# Substitutions in an antibody Fv against a PAS fold-3 protein

The target was a PAS fold-3 domain-containing protein from Actinomycetes, possibly one domain of it. The site was largely helical, with exposed leucines and tyrosines flanked by a loop and a pair of arginines.

Target: MDTTYLHSEHGVGTQPHRIAQPLAGDWSAQLGWFRFYFDDDRWVWSSQVERMHGYKPGTTAPSTLLLLSHVHLDDYQRVAATLYDARRKHHPFSSHHRIIDTRHHTHDVIMVGAPFYGADGTLLGTHGFWLDATPLTQARANNPATRAADKQRAEHRQQRIRAATQC

Starting Fv: VH: QVQLVQSGAEVKKPGASVKVSCKASGYTFYDEFIHWVRQAPGQGLEWMGNIFKVIDKINYAEKFKNRVTMTRDTSISTAYMELSRLRSDDTAVYYCARTPVTYSENYWGQGTLVTVSS VL: DIVMTQSPLSLPVTPGEPASISCRSSQNLSLGPGVSFLEWYLQKPGQSPQLLIYKASYRASGVPDRFSGSGSGTDFTLKISRVEAEDVGVYYCFQVGENSSTFGQGTKVEIK

Backbone model:
């Protein structure tokens, strides 16, 4: 132990721990985990997933109904099909889709999931994470032309969002 | 175009059972409720139960829980509601309705009159 | 076991005047803060019910802008800004829940 190394390469400000702290904080805010239990249709959302949907952490009792209610109208048939298939086929899945939060803001999210099992090998449900890519989508959404087009589409275009799945 | 076509009117004796069908034409939804609702003459709408297709969950109203069975046959896009141990106060028009979770449109069948008389 | 209570049960109106129908739930309907799956239906004489409002405040396709819905939690309101003759019928609120759904008793709107 030697104080003469105050300027040494060992103590220079380029140490890894300084770099990791700021970057880890930013990414952890954009990434949230979830579990979904097949037996009782119960979701567990991390605080980040709750915030992505516009909720104060700890104030939600998430369900499949709540999840689907936040999915953008043009995307929710495909998301519902993904969840339907995941329940039956027991394989990893992903969905890149939009959600509308409680303040009517659109988030561009990536949901990734896989089956998870109990200690005895019993299939319990799915687990995974949500990544919020909204910073890029938010820059595009602040464009006045994009915002006007989205509002006009939402006001008039209602259609069975998933009528195309009839074919 | 989505249409819900229900089976025809029925006349039953008390104690019998009735099975009403509801056929969807056009397509399959993954994200819908299929509700069964009845309306006795001069009365309001009464929810009997539903199927939430995404998770294969069936819910029954407490009043009907021990007498109703709701099923579906996806190969022919048809839902069924069977009500057993019929009583005269089960006389009603029975509707099926398909309501998407967040969709701005829903669809109702034309209704099926079930008359229970002794 | 959610009870939906409508008020009034009978609402005579004059064409051109506003109308307001209240619906109260015995339990909080929020799946999360600010999200309630409450619908409003109109059943005209001899017809199947038709959707007016979904998710408490969104108008269904083709529904005139004189119809509006509001509320959250346990208290919900349907308003008709200017009643027209074609608006007569029985109005129902309907909650869609995870384990059950429930209609209100209905509000009969008729021209006086």
């Amino acid at each position: 132990m030697d104080t003469t190394y105050l300027h040494s390469e060992h103590g220079v400000g380029t140490q890894p721990h300084r770099i990791a702290q700021p970057l880890a904080g930013d990414w952890s805010a954009q990434l949230g985990w979830f579990r979904f239990y097949f037996d009782d249709d119960r979701w567990v959302w991390s605080s980040q997933v709750e915030r992505m949907h516009g909720y104060k952490p700890g104030t939600t009792a998430p369900s499949t109904l709540l999840l689907l209610s936040h999915v953008h109208l043009d995307d929710y048939q495909r998301v519902a099909a993904t969840l339907y298939d995941a329940r039956r086929k027991h394989h990893p899945f992903s969905s890149h889709h939009r959600i509308i939060d409680t303040r009517h803001h659109t988030h561009d999210v990536i949901m990734v999931g896989a089956p998870f099992y109990g200690a005895d090998g019993t299939l319990l449900g799915t687990h995974g994470f949500w990544l919020d890519a909204t910073p890029l989508t938010q820059a595009r959404a602040n464009n006045p032309a994009t915002r006007a087009a989205d509002k006009q589409r939402a006001e008039h275009r209602q259609q069975r969002i998933r009528a195309a799945t009839q074919c | 175009q989505v249409q819900l076509v229900q089976s025809g009117a029925e006349v039953k004796k008390p104690g019998a059972s009735v099975k009403v069908s509801c056929k969807a034409s056009g397509y399959t939804f993954y994200d819908e409720f299929i509700h069964w609702v009845r309306q006795a003459p001069g009365q309001g709408l009464e929810w009997m139960g539903n199927i939430f297709k995404v998770i294969d969950k069936i819910n029954y109203a407490e009043k009907f829980k021990n007498r109703v069975t709701m099923t579906r046959d996806t190969s022919i896009s048809t839902a069924y509601m069977e009500l057993s141990r019929l009583r005269s106060d089960d006389t009603a028009v029975y509707y099926c309705a398909r309501t998407p979770v967040t969709y701005s449109e829903n669809y109702w069948g034309q209704g099926t009159l079930v008359t229970v008389s002794s | 076991d959610i009870v939906m209570t409508q008020s009034p049960l009978s609402l005579p109106v004059t064409p051109g005047e506003p109308a307001s129908i209240s619906c109260r739930s015995s339990q909080n309907l929020s799946l999360g803060p600010g999200v309630s799956f409450l619908e409003w239906y109109l059943q005209k004489p001899g017809q199947s019910p038709q959707l007016l409002i979904y998710k408490a405040s969104y108008r269904a396709s083709g529904v005139p802008d004189r119809f509006s819905g509001s509320g959250s939690g346990t208290d919900f309101t349907l308003k008709i800004s200017r009643v027209e003759a074609e608006d007569v019928g029985v109005y129902y609120c309907f909650q869609v829940g995870e384990n059950s759904s429930t209609f209100g008793q209905g509000t009969k709107v008729e021209i006086k």

All structures and outcomes were computed, so the rankings reflect predictions and not measured affinities. Numbering is sequential along each chain. Antibody residues carry VH or VL, and all others belong to the target.

Initially, VH Phe33, VH Val101 and VL Phe37 gathered around Leu65, while VH Asp56 formed a salt bridge with Arg88. Each step was compared with the reference, the best design so far.

## Step 1: VH Y30I + D31S + D56Q + T102L

This variant scored below the starting design. VH Tyr30 had rested on Ala80, Ala81 and Tyr84, but in a different pose the isoleucine met Tyr55 and VH Leu102 met Thr60 and Ala61. VH residue 31 left Tyr76, and the Arg88 salt bridge disappeared. Removing a ring and a charge pair together may have released that helix.

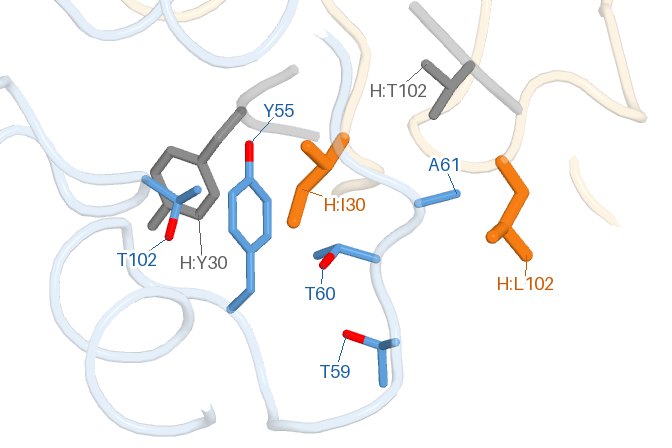
VH T102L and Y30I near target Tyr55, Thr60 and Ala61, with the old binder laid onto the new pose, old side chains gray, new ones orange and target residues blue. The close-ups each come from a single predicted structure, whose polar contacts are dashed; the discussion ignores those that don't recur across predictions.

## Step 2: VH D31S + K53F + I55L + T102Q

These substitutions came out ahead in the prediction and became the reference. In CDR-H3, VH Thr102 had only grazed the target. The longer glutamine hydrogen-bonded to the backbones of Ser69 and Val71 and lay against Leu73 and Tyr76. VH Ser31 added a backbone hydrogen bond to Tyr76.

VH Phe53, like the lysine, hardly reached Tyr84, and VH Leu55 kept Asp41 and Thr64 while leaving Phe36. The glutamine's reach plausibly helped, although it was not tested alone.

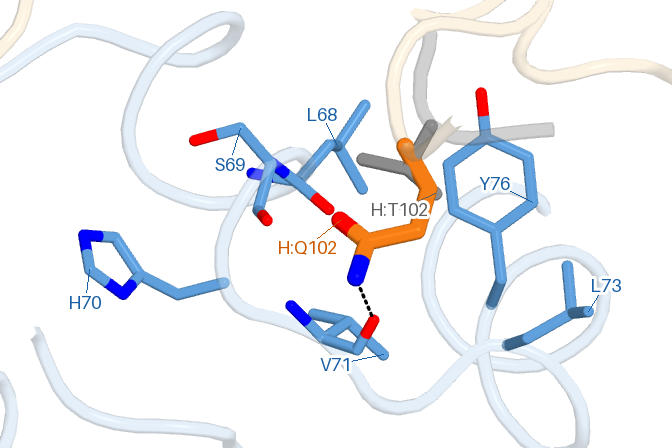
VH T102Q with target Ser69, Val71, Leu73 and Tyr76.

## Step 3: VH F29H + S31R + L55M + VL F37W

The combination scored far below the reference. VH Arg31 lost the serine's hold on Tyr76, and VL Trp37 reached only Leu65, where phenylalanine had also covered Leu66 and Ser69. VH Met55 added Phe36, while VH residue 29 stayed unengaged. The pose shifted, perhaps because the larger side chains fitted poorly.

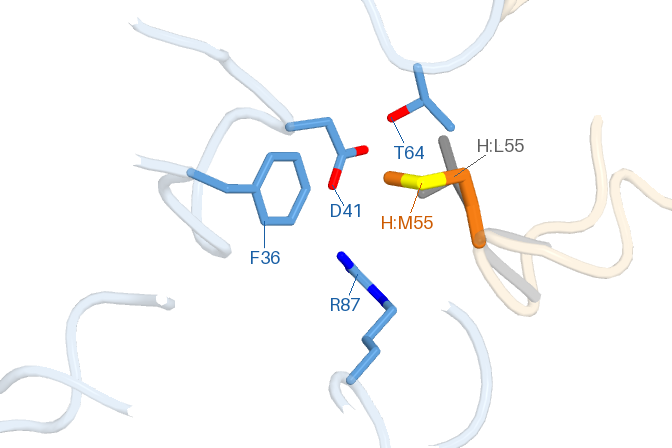
VH L55M with target Phe36, Asp41, Thr64 and Arg87.

## Step 4: VH Y30T + I34L + E105D + VL P33E

The result was about level with the reference, which was retained. VH Thr30 touched Tyr84 in place of the tyrosine's Ala81 contact, and VL Glu33 gave up the proline's packing against Thr59. Neither conservative substitution, at VH 34 or 105, involved a steady target contact.

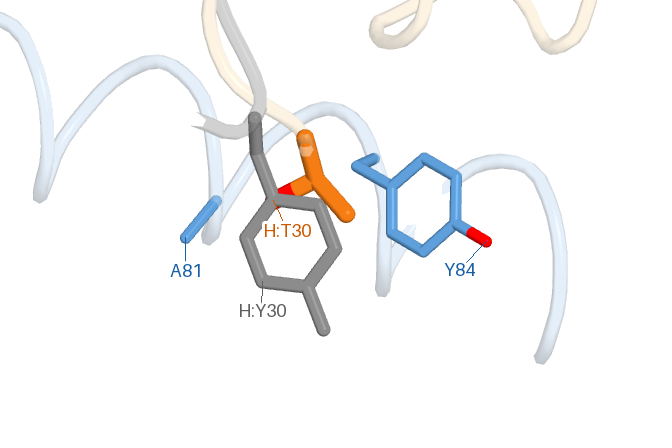
VH Y30T beside target Ala81 and Tyr84.

## Step 5: VL V35F + E98A

This pair came out far behind. In CDR-L3, VL Glu98 had hydrogen-bonded to the backbone of Thr64 and Leu65, which alanine's methyl group could not do. VL Phe35 lay on Leu66, whereas valine had met Tyr55. The pose shifted, and VL Leu31 lost its backbone bond with Ala61. Either the missing carboxylate or the added bulk could have been responsible.

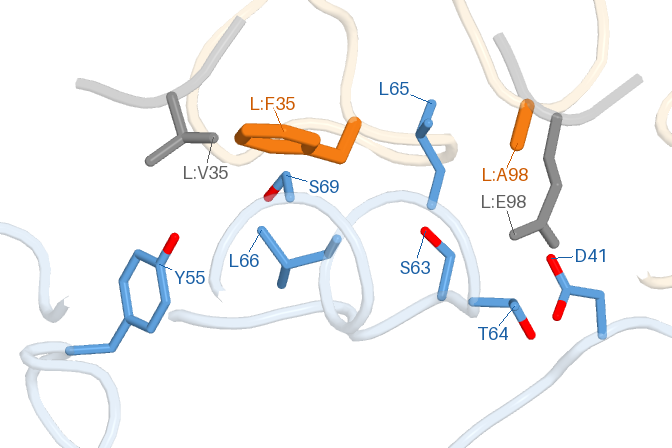
VL E98A and V35F with target Tyr55, Thr64, Leu65 and Leu66.

## Step 6: VH Y30G + F52M + L55S + Y103L

The prediction put this set far below the reference. VH Gly30 lost Ala81, VH Met52 kept Thr64 but lost Leu68, and VH Ser55 traded packing against Asp41 and Thr64 for a backbone bond to Arg87. VH Leu103 still met Leu73. New polar contacts apparently could not replace the lost nonpolar surface.

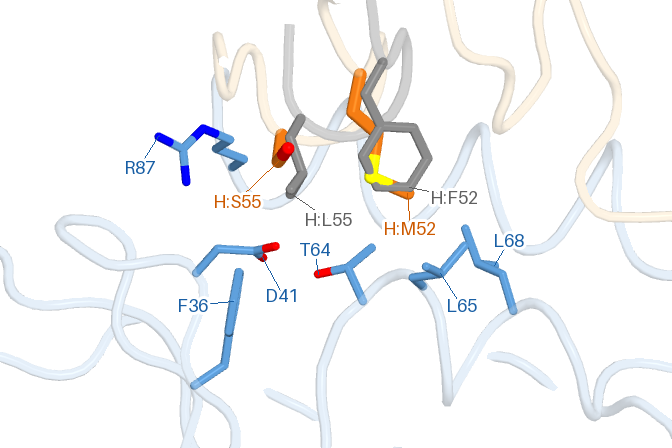
VH L55S and F52M with target Asp41, Thr64, Leu68 and Arg87.

## Step 7: VL L31A + P33E

These CDR-L1 substitutions scored above the reference and were carried forward. VL Ala31 shed the leucine's Leu66 contact but preserved the backbone-to-backbone bond with Ala61. VL Glu33 only skimmed Tyr55, Lys56 and Thr59, while VH Leu55 gained a backbone bond to Arg87.

The contacts did not clearly explain the gain. P33E had also appeared in the level result of step 4, so any benefit from it may have depended on its companions.

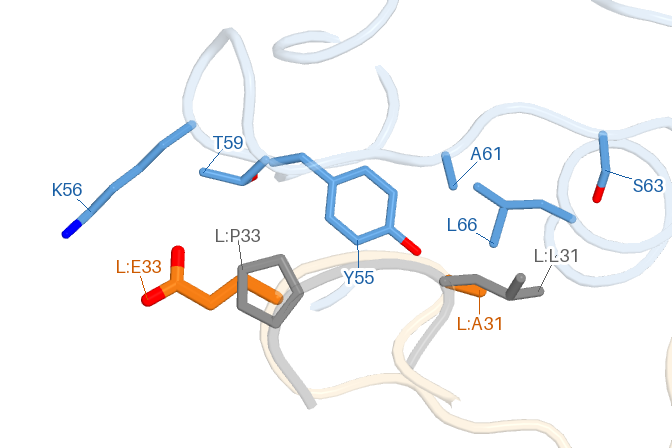
VL L31A and P33E with target Lys56, Thr59, Ala61 and Leu66.

## Step 8: VH Y30K + D56N

The variant fell behind the new reference. VH Tyr30 had been resting on Tyr84, and lysine found no steady partner. VH Asn56 touched Tyr84 but lacked the charge for the Arg88 salt bridge. A more positive binder surface probably suited this arginine-bearing edge poorly.

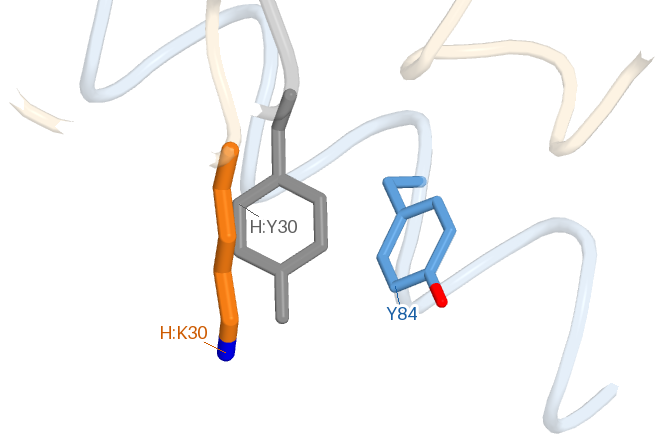
VH Y30K beside target Tyr84.

## Step 9: VH F53I + L55I + Q102T + VL E33P

Together these scored below the reference. VH Thr102 touched Leu68, Ser69 and Tyr76 without the glutamine's bond to Val71. VH Ile55 lost Thr64, and VH residue 53 remained peripheral. VL Pro33 settled against Tyr55 and Thr59, but VL Ala31 lost its Ala61 bond. The missing hydrogen bonds may have outweighed the added packing.

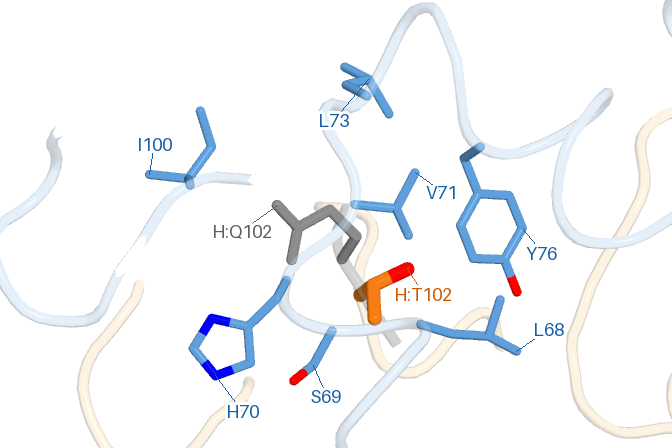
VH Q102T with target Leu68, Ser69, Val71 and Tyr76.

## Step 10: VL G32M + E33Y

This pair came out behind in the prediction. Both new side chains, like their predecessors, made only glancing contact. Nearby, VL Ala31 lost its Ala61 bond and VL Val35 moved from Tyr55 to Leu66. Added bulk, or the loss of glycine's flexibility, may have reshaped CDR-L1.

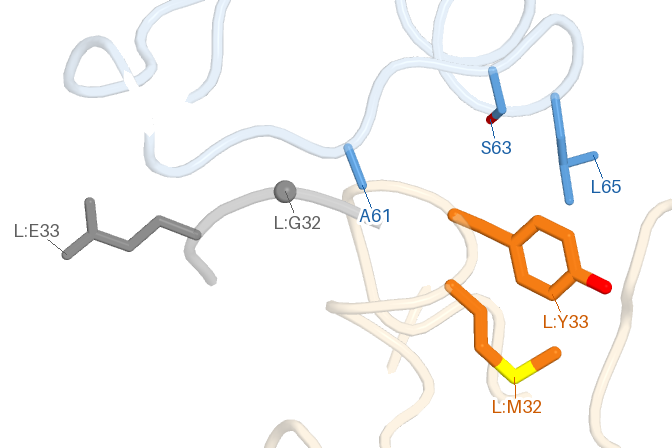
VL E33Y and G32M near target Ala61, Ser63 and Leu65, with the old binder laid onto the new pose.

## Step 11: VH R98Q + VL A31Y + K55Y + Y58N

The design scored far below the reference. Previously, VL Ala31 had bonded to Ala61 and VL Tyr58 had leaned on His104, while VL Lys55 brushed Ser69 and VH Arg98 had no steady target contact. The variant could not be placed reliably, leaving the cause unresolved.

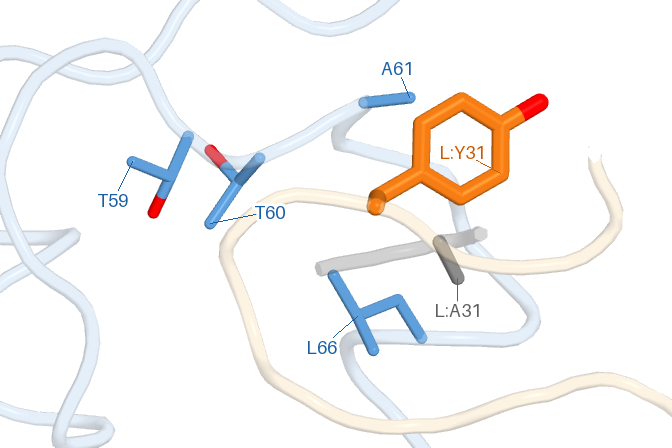
VL A31Y near target Thr59, Ala61 and Leu66, with the variant laid onto the earlier pose.

## Step 12: VL E33D + F37Y

These substitutions landed far behind. VL Glu33 had been marginal, whereas VL Phe37 had covered Leu65, Leu66 and Ser69. Burying a tyrosine hydroxyl among those leucines could be costly, but no dependable pose emerged to support this, and the shorter aspartate could also have contributed.

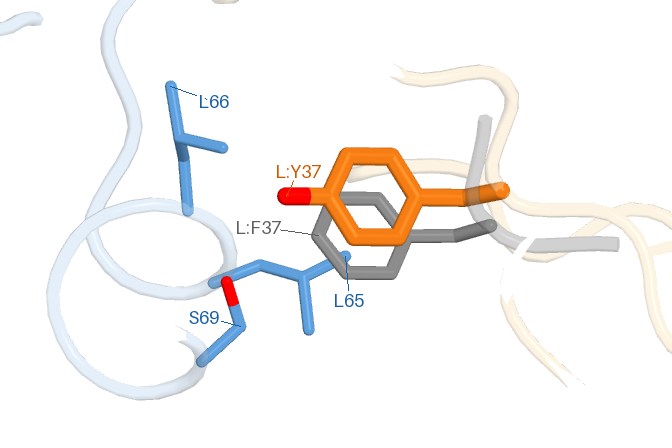
VL F37Y near target Leu65, Leu66 and Ser69, with the variant laid onto the earlier pose.

## Step 13: VH S31H + F53P + VL A31Y + F37Q

This set scored far below the reference. In a shifted pose, VL Gln37 retained only Leu65, and VL Tyr31 bonded to the Thr59 backbone while the Ala61 bond vanished. VH His31 kept the backbone bond to Tyr76 and reached Ala80, Ala81 and Tyr84, but lost serine's bond to Gln77. VH Pro53 stayed marginal. Poorer coverage of the leucines was one plausible cause.

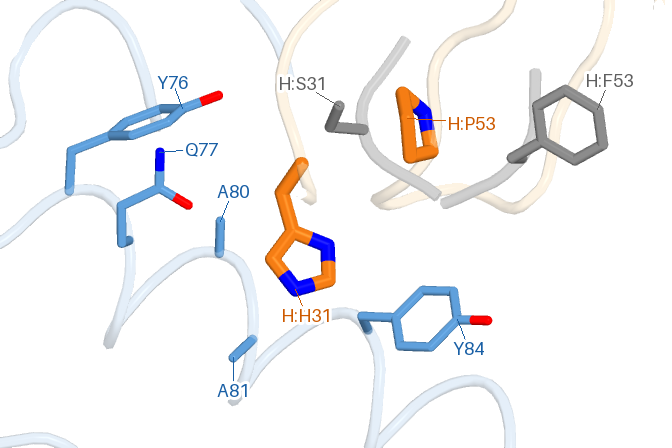
VH S31H and F53P with target Tyr76, Gln77, Ala80 and Tyr84.

## Step 14: VH Q102T + VL A31I

The pair came out behind the reference. VL Ile31 kept the Ala61 bond and added packing against Leu66. VH Thr102 lay on Leu73 and Tyr76 but again lacked the Val71 bond, suggesting that threonine was too short to replace glutamine, though the isoleucine's effect was not separated.

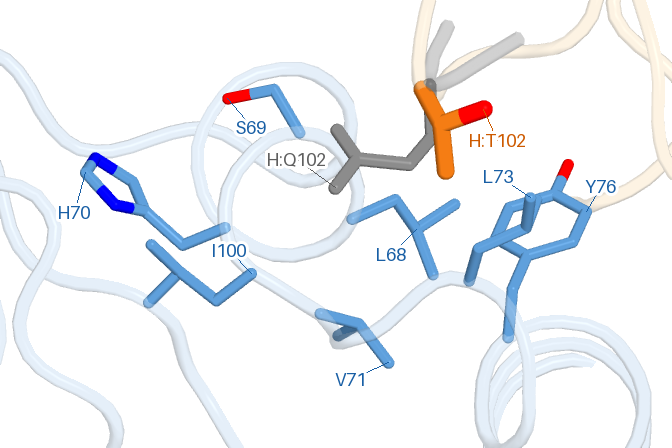
VH Q102T with target Ser69, Val71, Leu73 and Tyr76.

## The resulting design and the target's preferences

The best design came from step 7 and carried VH D31S + K53F + I55L + T102Q + VL L31A + P33E. It scored far above the start, with a confidently predicted interface.

Final Fv: VH: QVQLVQSGAEVKKPGASVKVSCKASGYTFYSEFIHWVRQAPGQGLEWMGNIFFVLDKINYAEKFKNRVTMTRDTSISTAYMELSRLRSDDTAVYYCARTPVQYSENYWGQGTLVTVSS VL: DIVMTQSPLSLPVTPGEPASISCRSSQNLSAGEGVSFLEWYLQKPGQSPQLLIYKASYRASGVPDRFSGSGSGTDFTLKISRVEAEDVGVYYCFQVGENSSTFGQGTKVEIK

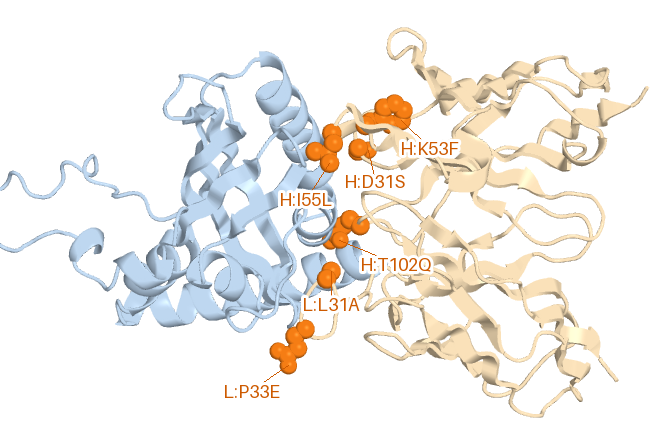
The final complex, with the target pale blue, the binder pale orange and side chains that differ from the start as orange spheres.

The predictions favored nonpolar coverage of the helix around Leu65 by VL Phe37 and VH Phe33, Phe52, Val54, Leu55 and Val101. Around this core they favored hydrogen bonds to the target backbone: a long amide at VH 102 for Val71, a carboxylate at VL 98 for Thr64 and Leu65, and a small residue at VL 31 whose backbone paired with Ala61. At the edges, the preferred design placed VH Ser31 by Tyr76 and Gln77, acidic VH Asp56 by Arg88, and tyrosines against Leu73, Tyr84 and His104.

Because substitutions came in groups, individual preferences remained inferences. The predictions disfavored combinations that replaced VL Phe37, crowded CDR-L1 or VH 31, stripped nonpolar surface from CDR-H2, or exchanged hydrogen bonds to the target backbone for extra packing.